# Editing a nanobody against a Bacillota multidrug transporter

The target is a multidrug transporter from Bacillota, and the sequence used here may represent just one domain. Its binding site is a largely helical surface, bordered by loops from both ends of the chain.

Target sequence: MQERGFTEKDWKLFRSKIADWQETYMDRLNKEYIELLSGEENPSDKFWSLEERIKKDKKKTGVRAEMSRSNLIYNIISLMNEGAICFEDLEEFSDQLKETVRLFIGR

Starting nanobody: QWQLVESGGGLVQAGGSLRLSCTASGFTLGDYFVGWYRQTAGNEREWVAFILSNGFIGYADSVKGRFTISRDNAKNTVYLQMNSLKPEDTAVYYCAALDPDSLDVSWGQGTPVTVSS

In silico complex, binder last:
């Protein structure tokens, strides 16, 4: 019997939470951008630093996630690595998913 | 039965380098998420780095800039290149493979690394 380690409920929970997680994360990024722009550097240095930051950040799962069941665990691990979510955000997920993520990434 | 085997550990002076290998037998490591961990006596196992099946890589803050994880699918092996080693890096290093579908995790038996002053 093939056993998928995560449940359909896990997938539905992810779909229901990802938009709010991304909004919260991007709010934090926007605050970092404001701090960058408020610094003492030359205006042109700040402009190009911001462009570089956005170029990198838009590739993060907290900004853009590929929505498929096969990417569920990838998305969760990358969101945790990026600091967009923490273990407490996974409280409603299945025990097996939570235990595996805690063991694998350990944060 | 499928296994992960770490190798490349040993004794090295501070500032030196080591390259650890994690080789799988019985399954294709490239389909798995692979992580490196380390543990000192009396402490919890600490995450060091991972490489996901699509190539996404993450590092712990304590090793960022000094350690590099990579994969060689032809050799069914994941590497951890450890540069600028410090006595604090002394630990037993483990690799683990996570099947992203079943959520099963397989561990190696570990390879000890000692960094002397």
């Amino acid at each position: 019997m093939q056993e998928r380690g995560f449940t359909e409920k896990d997938w539905k929970l992810f779909r229901s939470k990802i938009a709010d997680w991304q909004e919260t994360y991007m709010d934090r990024l926007n605050k970092e951008y404001i701090e960058l722009l408020s610094g003492e550097e030359n205006p042109s240095d700040k402009f190009w630093s911001l462009e570089e930051r956005i170029k990198k950040d838009k590739k993060k799962t907290g900004v853009r996630a590929e929505m498929s069941r096969s990417n569920l665990i990838y998305n969760i691990i990358s969101l945790m690595n990026e600091g967009a979510i923490c273990f407490e955000d996974l409280e409603e997920f299945s025990d097996q998913l939570k235990e595996t993520v805690r063991l694998f990434i350990g944060r | 039965q499928w296994q992960l085997v770490e190798s490349g550990g040993g004794l090295v002076q501070a500032g030196g380098s080591l390259r650890l290998s994690c080789t799988a037998s019985g399954f294709t490591l490239g389909d798995y998420f692979v992580g490196w961990y380390r543990q000192t006596a009396g402490n919890e196992r600490e995450w060091v780095a991972f490489i996901l099946s699509n190539g996404f890589i993450g590092y712990a803050d304590s090793v960022k800039g000094r350690f590099t994880i990579s994969r060689d699918n032809a050799k069914n092996t994941v590497y951890l290149q450890m540069n600028s080693l410090k006595p604090e890096d002394t630990a037993v290093y483990y690799c683990a493979a996570l099947d992203p579908d079943s959520l099963d995790v397989s561990w190696g038996q570990g390879t000890p690394v000692t960094v002397s002053s």

All structures and outcomes below are computed predictions, and none has been tested experimentally.

The starting nanobody, our first lead, covers target Ile73, Tyr74, Ile77, Thr100 and Phe104, using its three binding loops (CDR1 to CDR3) and part of its framework. Each mutant is made from the current lead, meaning the best design so far.

## Mutant 1: S102Q

Binder Ser102, in CDR3, hydrogen-bonds through its backbone to target Gln96. With glutamine here, the predicted interaction keeps about the strength of the current lead, which stays. Gln102 bonds to the backbone of target Glu3 instead, apparently an even trade.

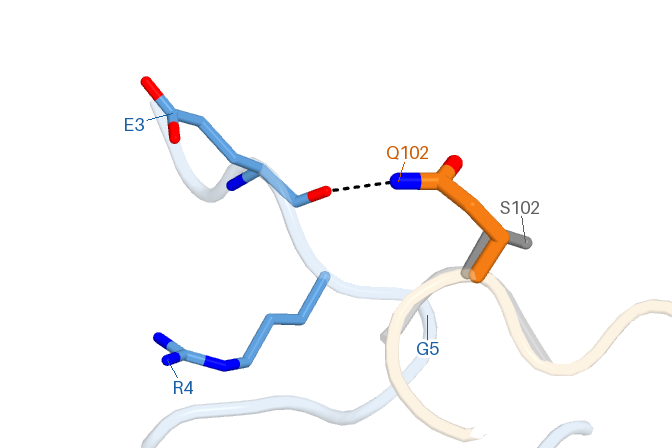
S102Q beside target Glu3, Arg4 and Gly5, with the old side chain gray, the new one orange and target residues blue. Throughout, dashed lines are the polar contacts of just the one model drawn; only those that persist from model to model count as bonds in the text.

## Mutant 2: F50M/D99A

Binder Phe50, in CDR2, lies against target Ile77, Asn81, Phe104 and Ile105, while Asp99 in CDR3 has no stable target partner. Predicted binding shows a large loss relative to the current lead. No reliable complex emerges, and either edit could be responsible.

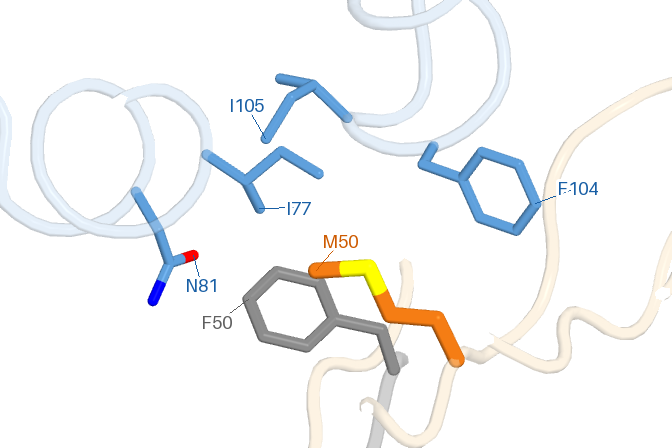
F50M among target Ile77, Asn81, Phe104 and Ile105.

## Mutant 3: L52I/S102K

Binder Leu52, in CDR2, touches target Tyr74 and Ile77, and binder Ser102 bonds to target Gln96. Modelled engagement wanes. Ile52 keeps only target Tyr74, and Lys102 merely grazes target Glu3, Gly5 and Gln96. Lost packing and the lost hydrogen bond may both contribute.

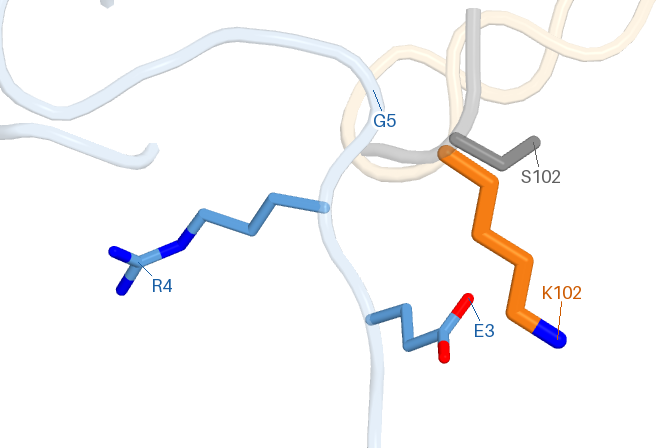
S102K near target Glu3, Arg4 and Gly5.

## Mutant 4: Y59R/L98F/P100T/S102G

In CDR3, Leu98 rests on target Thr100 and Phe104, Pro100 brushes target Phe6 and Ile73, and Ser102 bonds to target Gln96. Tyr59 in CDR2 makes no lasting contact. This mutant is predicted to perform far worse than the current lead. Its placement is uncertain, and the four edits cannot be separated.

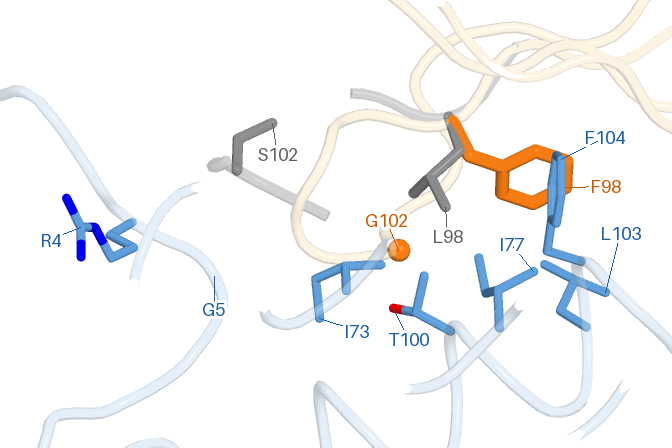
S102G and L98F laid onto the earlier pose, near target Gly5, Thr100 and Phe104.

## Mutant 5: N54L/L98W

Binder Asn54, in CDR2, touches target Tyr74, and binder Leu98 meets target Thr100 and Phe104. The edits are expected to make the nanobody bind worse. Both positions keep their partners, and Trp98 adds target Leu103. However, binder Phe50, Leu103 and Val105 lose target Ile105, Phe6 and Leu103, respectively, suggesting that the bulky indole displaces its neighbors.

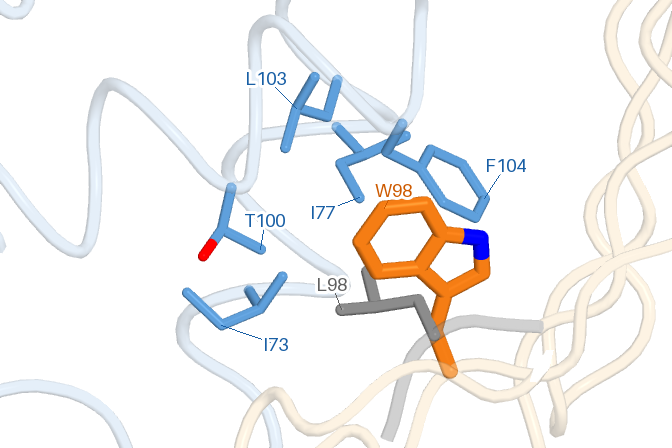
L98W beside target Thr100, Leu103 and Phe104.

## Mutant 6: L52I/L103F

Binder Leu103, in CDR3, nestles among target Gly5, Phe6, Ile73, Gln96, Leu97 and Thr100, while binder Leu52 touches target Tyr74 and Ile77. The computed interaction is far weaker than that of the current lead. No dependable arrangement appears. Phenylalanine may crowd the pocket, though this pair does not isolate it.

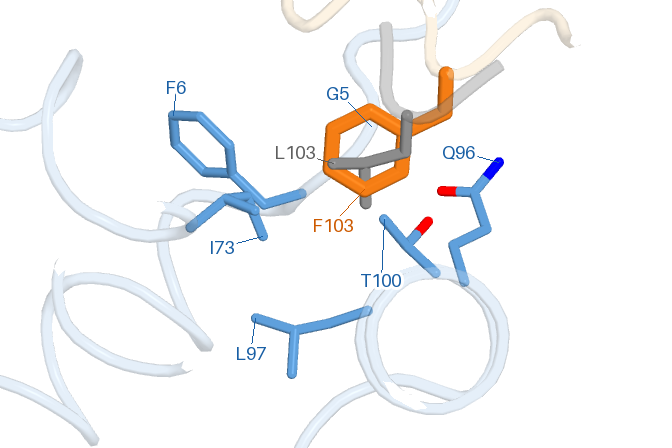
L103F among target Phe6, Ile73, Gln96 and Leu97.

## Mutant 7: G35P

Binder Gly35, in CDR1, only skims target Phe104. For predicted binding, the result is a large loss. The complex is poorly defined. Proline restricts the backbone and removes an amide hydrogen, so it may distort the nanobody's binding face.

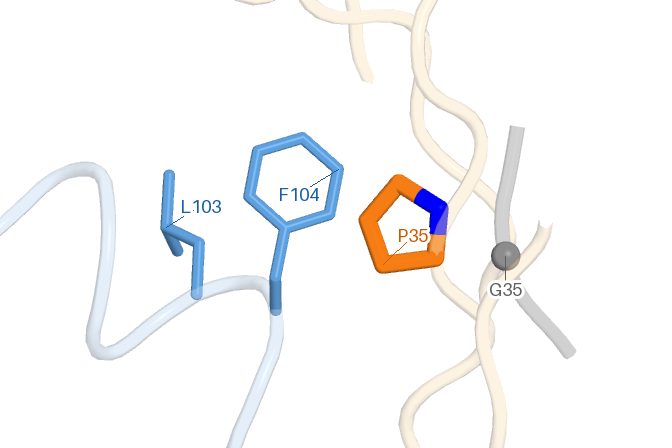
G35P near target Leu103 and Phe104.

## Mutant 8: L103F

Here binder Leu103 changes alone, in its pocket between target Phe6, Ile73 and their neighbors. Predicted engagement falls sharply, leaving no trustworthy pose. This edit therefore suffices for a loss like that of mutant 6, probably because a rigid ring cannot fit where leucine does.

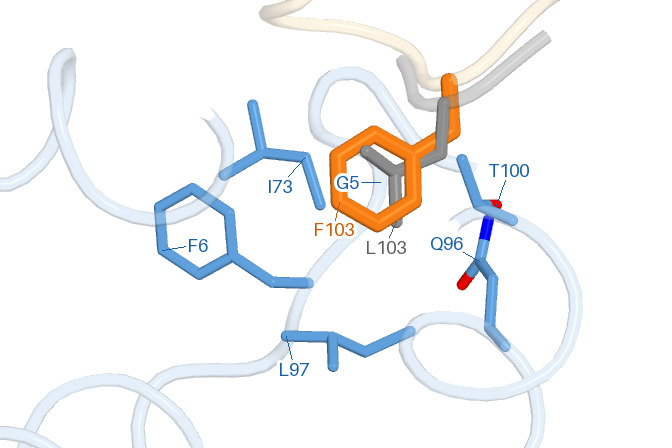
L103F with target Gly5, Phe6, Ile73 and Thr100.

## Mutant 9: N54G

Binder Asn54 leans on target Tyr74. The glycine mutant is predicted to perform better than the current lead and replaces it. Gly54 has no persistent target contact, so contacts do not explain the gain. Glycine might relax the CDR2 turn.

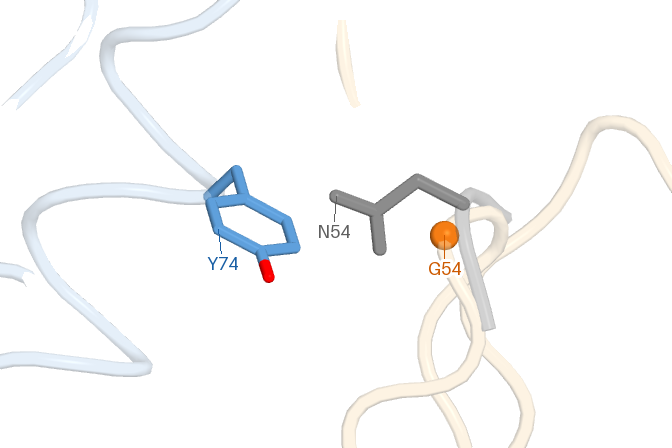
N54G beside target Tyr74.

## Mutant 10: F50M/D99A

This pair now joins Gly54. Binder Phe50 still covers target Ile77, Asn81, Phe104 and Ile105, and binder Asp99 grazes target Gln2. The edits make predicted binding far worse. Again there is no reliable complex, so Gly54 does not rescue the pair.

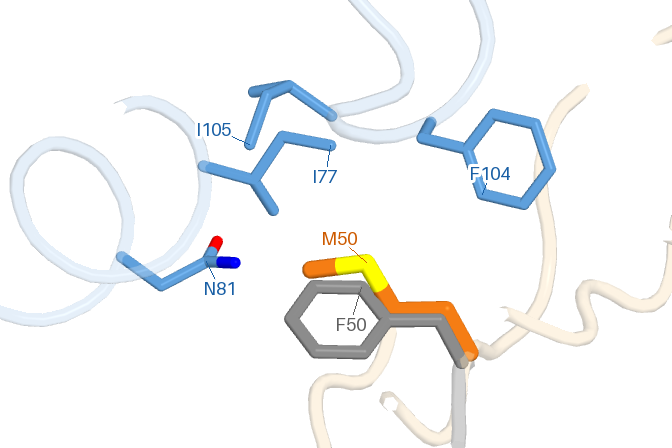
F50M facing target Ile77, Asn81, Phe104 and Ile105.

## Mutant 11: F50M/I57S

Binder Phe50 has those same partners, and Ile57 in CDR2 lightly touches target Asn81. The modelled interaction loses a great deal of strength against the current lead. No clear pose remains. Replacing two large hydrophobic residues may leave CDR2 poorly supported in this background.

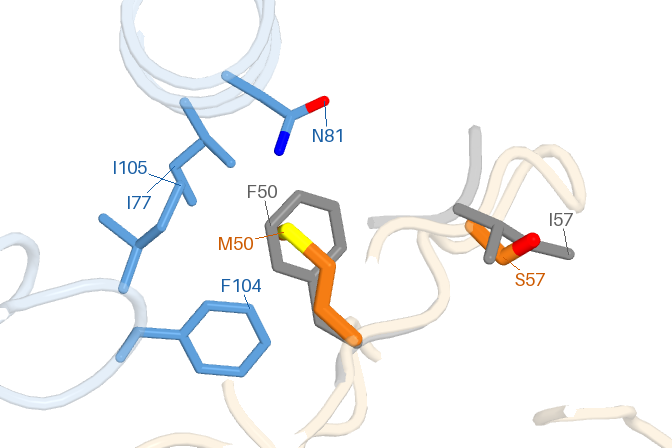
F50M and I57S laid onto the earlier pose, near target Ile77, Asn81 and Phe104.

## Mutant 12: L98H

Binder Leu98 sits against target Thr100 and Phe104. Computed binding shows a large loss relative to the current lead. The nanobody cannot be placed reliably. A likely cause is the cost of burying a polar imidazole against a mostly nonpolar surface.

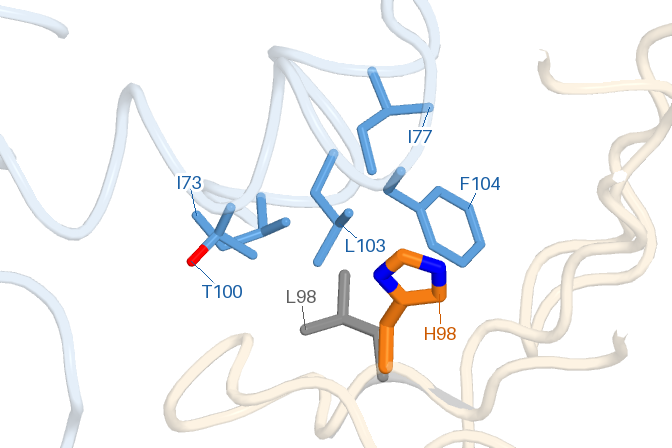
L98H laid onto the earlier pose, near target Thr100 and Phe104.

## Mutant 13: F50M/G54D/I57S/D101I

Binder Phe50 covers target Ile77, Asn81, Phe104 and Ile105, binder Ile57 brushes that Asn81, and binder Gly54 has no partner. Asp101 in CDR3 pairs backbone to backbone with target Gly5. Predicted engagement intensifies, and all four edits enter the current lead.

Met50 keeps only target Asn81 and Phe104, Ser57 has no regular contact, and binder Phe56 leaves target Tyr74. In return, Asp54 touches and hydrogen-bonds to that tyrosine, while Ile101 keeps the backbone bond and adds packing against target Arg4 and Ser70. Comparison with mutant 11 credits G54D/D101I jointly for the turnaround, plausibly through these added contacts.

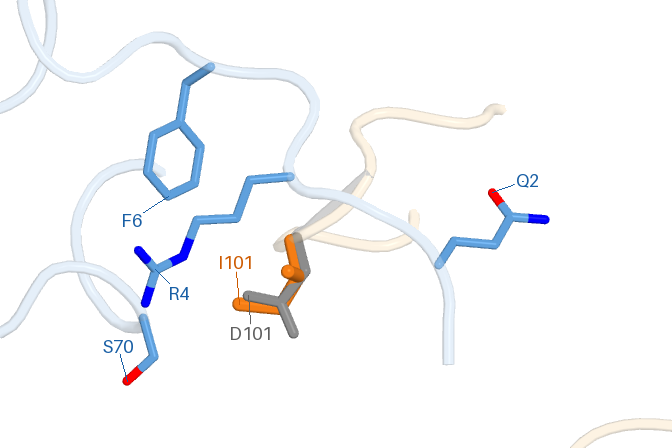
D101I among target Gln2, Arg4, Phe6 and Ser70.

## Mutant 14: L98F/I101H

Binder Leu98 touches target Thr100 and Phe104, and binder Ile101 meets target Arg4, Gly5 and Ser70. The mutant is expected to perform far worse than the current lead. Its pose is unresolved. Every mutant with a ring at position 98 has lost ground, suggesting a poor fit, although His101 may contribute.

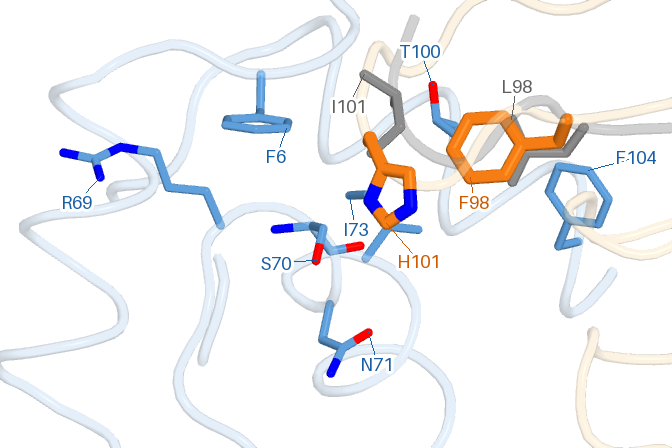
I101H and L98F with target Phe6, Ser70, Thr100 and Phe104.

## Mutant 15: M50F/D54S/I101D/L103F

In CDR2, Met50 touches target Asn81 and Phe104, and Asp54 bonds to target Tyr74. In CDR3, Ile101 meets target Arg4, Gly5 and Ser70, and binder Leu103 fills its pocket. These edits make modelled binding far worse, with no credible pose. L103F is the natural suspect, given mutant 8, but the other edits may add to the loss.

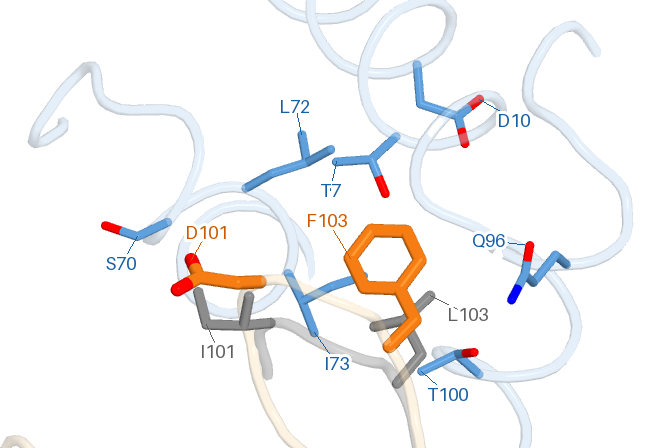
L103F and I101D near target Ser70, Ile73, Gln96 and Thr100.

## Mutant 16: M50Y

Binder Met50 contacts target Asn81 and Phe104. With tyrosine, the predicted interaction loses strength against the current lead. Yet Tyr50 keeps both partners, adds target Ile77 and Ile105, and hydrogen-bonds to target Asn81. The contacts do not explain this loss.

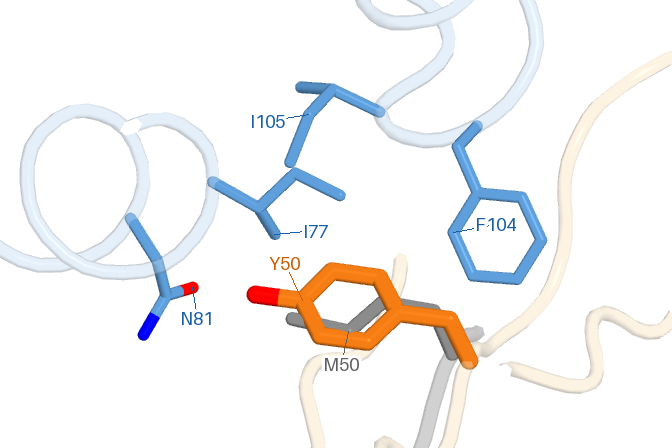
M50Y among target Ile77, Asn81, Phe104 and Ile105.

## Mutant 17: F33I/F56D

Phe33 in CDR1 spans target Ile73, Tyr74, Ile77 and Phe104, while Phe56 in CDR2 lies on target Ser78, Asn81 and Glu82. Predicted binding shows a gain over the current lead, and both edits are kept.

Ile33 retains only target Phe104, and Asp56 sits near the like charge of target Glu82, which is normally unfavorable. Elsewhere, binder Trp47 gains packing against target Phe104 and a hydrogen bond to its backbone, and binder Leu52 reaches target Ser78. The smaller side chains may let the interface resettle, but neither edit can be credited alone.

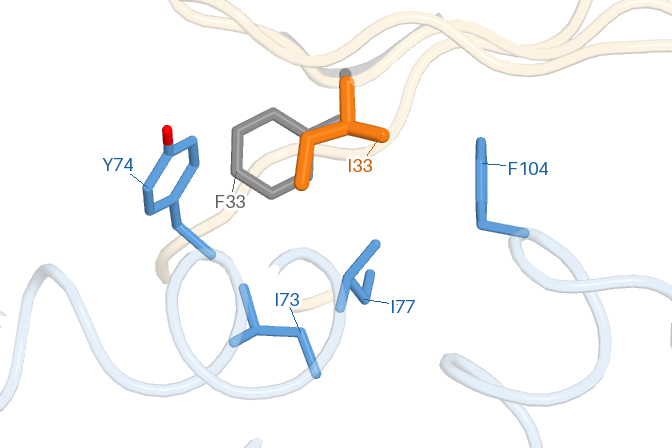
F33I among target Ile73, Tyr74, Ile77 and Phe104.

## The final design: F33I/F50M/N54D/F56D/I57S/D101I

Mutant 17 is the best overall. It is predicted to bind far better than the starting nanobody, and its interface is modelled with confidence.

Final sequence: QWQLVESGGGLVQAGGSLRLSCTASGFTLGDYIVGWYRQTAGNEREWVAMILSDGDSGYADSVKGRFTISRDNAKNTVYLQMNSLKPEDTAVYYCAALDPISLDVSWGQGTPVTVSS

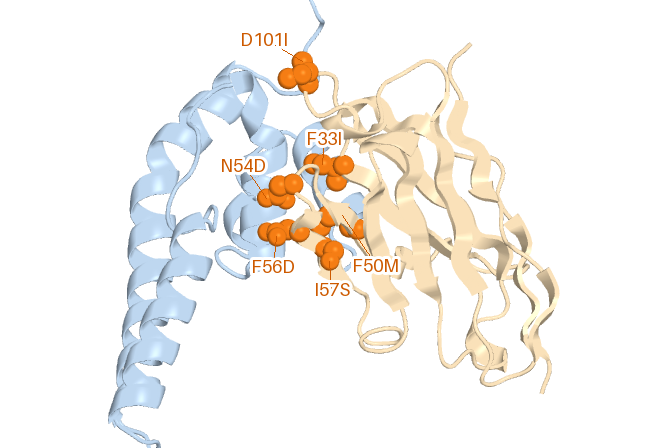
The final complex, with the target pale blue, the binder pale orange and side chains that differ from the start as orange spheres.

## What this target wants from a binder

The predictions favor a hydrophobic core around target Phe104, formed by binder Ile33, Trp47, Met50, Leu98 and Val105. Framework Tyr37 and Trp107 hold target Leu103, while the binder's own Leu103 fills the pocket by target Phe6 and Ile73. Leucine is preferred to everything tried at binder positions 98 and 103.

Around this core, they favor binder Leu52 along the target helix, a hydrogen-bonding Asp54 facing target Tyr74, and an aliphatic Ile101 whose backbone pairs with target Gly5. The last two are supported only as a pair, and Met50 fares well only in their company.

They disfavor rings at binder positions 98 and 103, proline at 35, and tyrosine in place of Met50. On this surface, a larger side chain with more contacts need not improve predicted binding.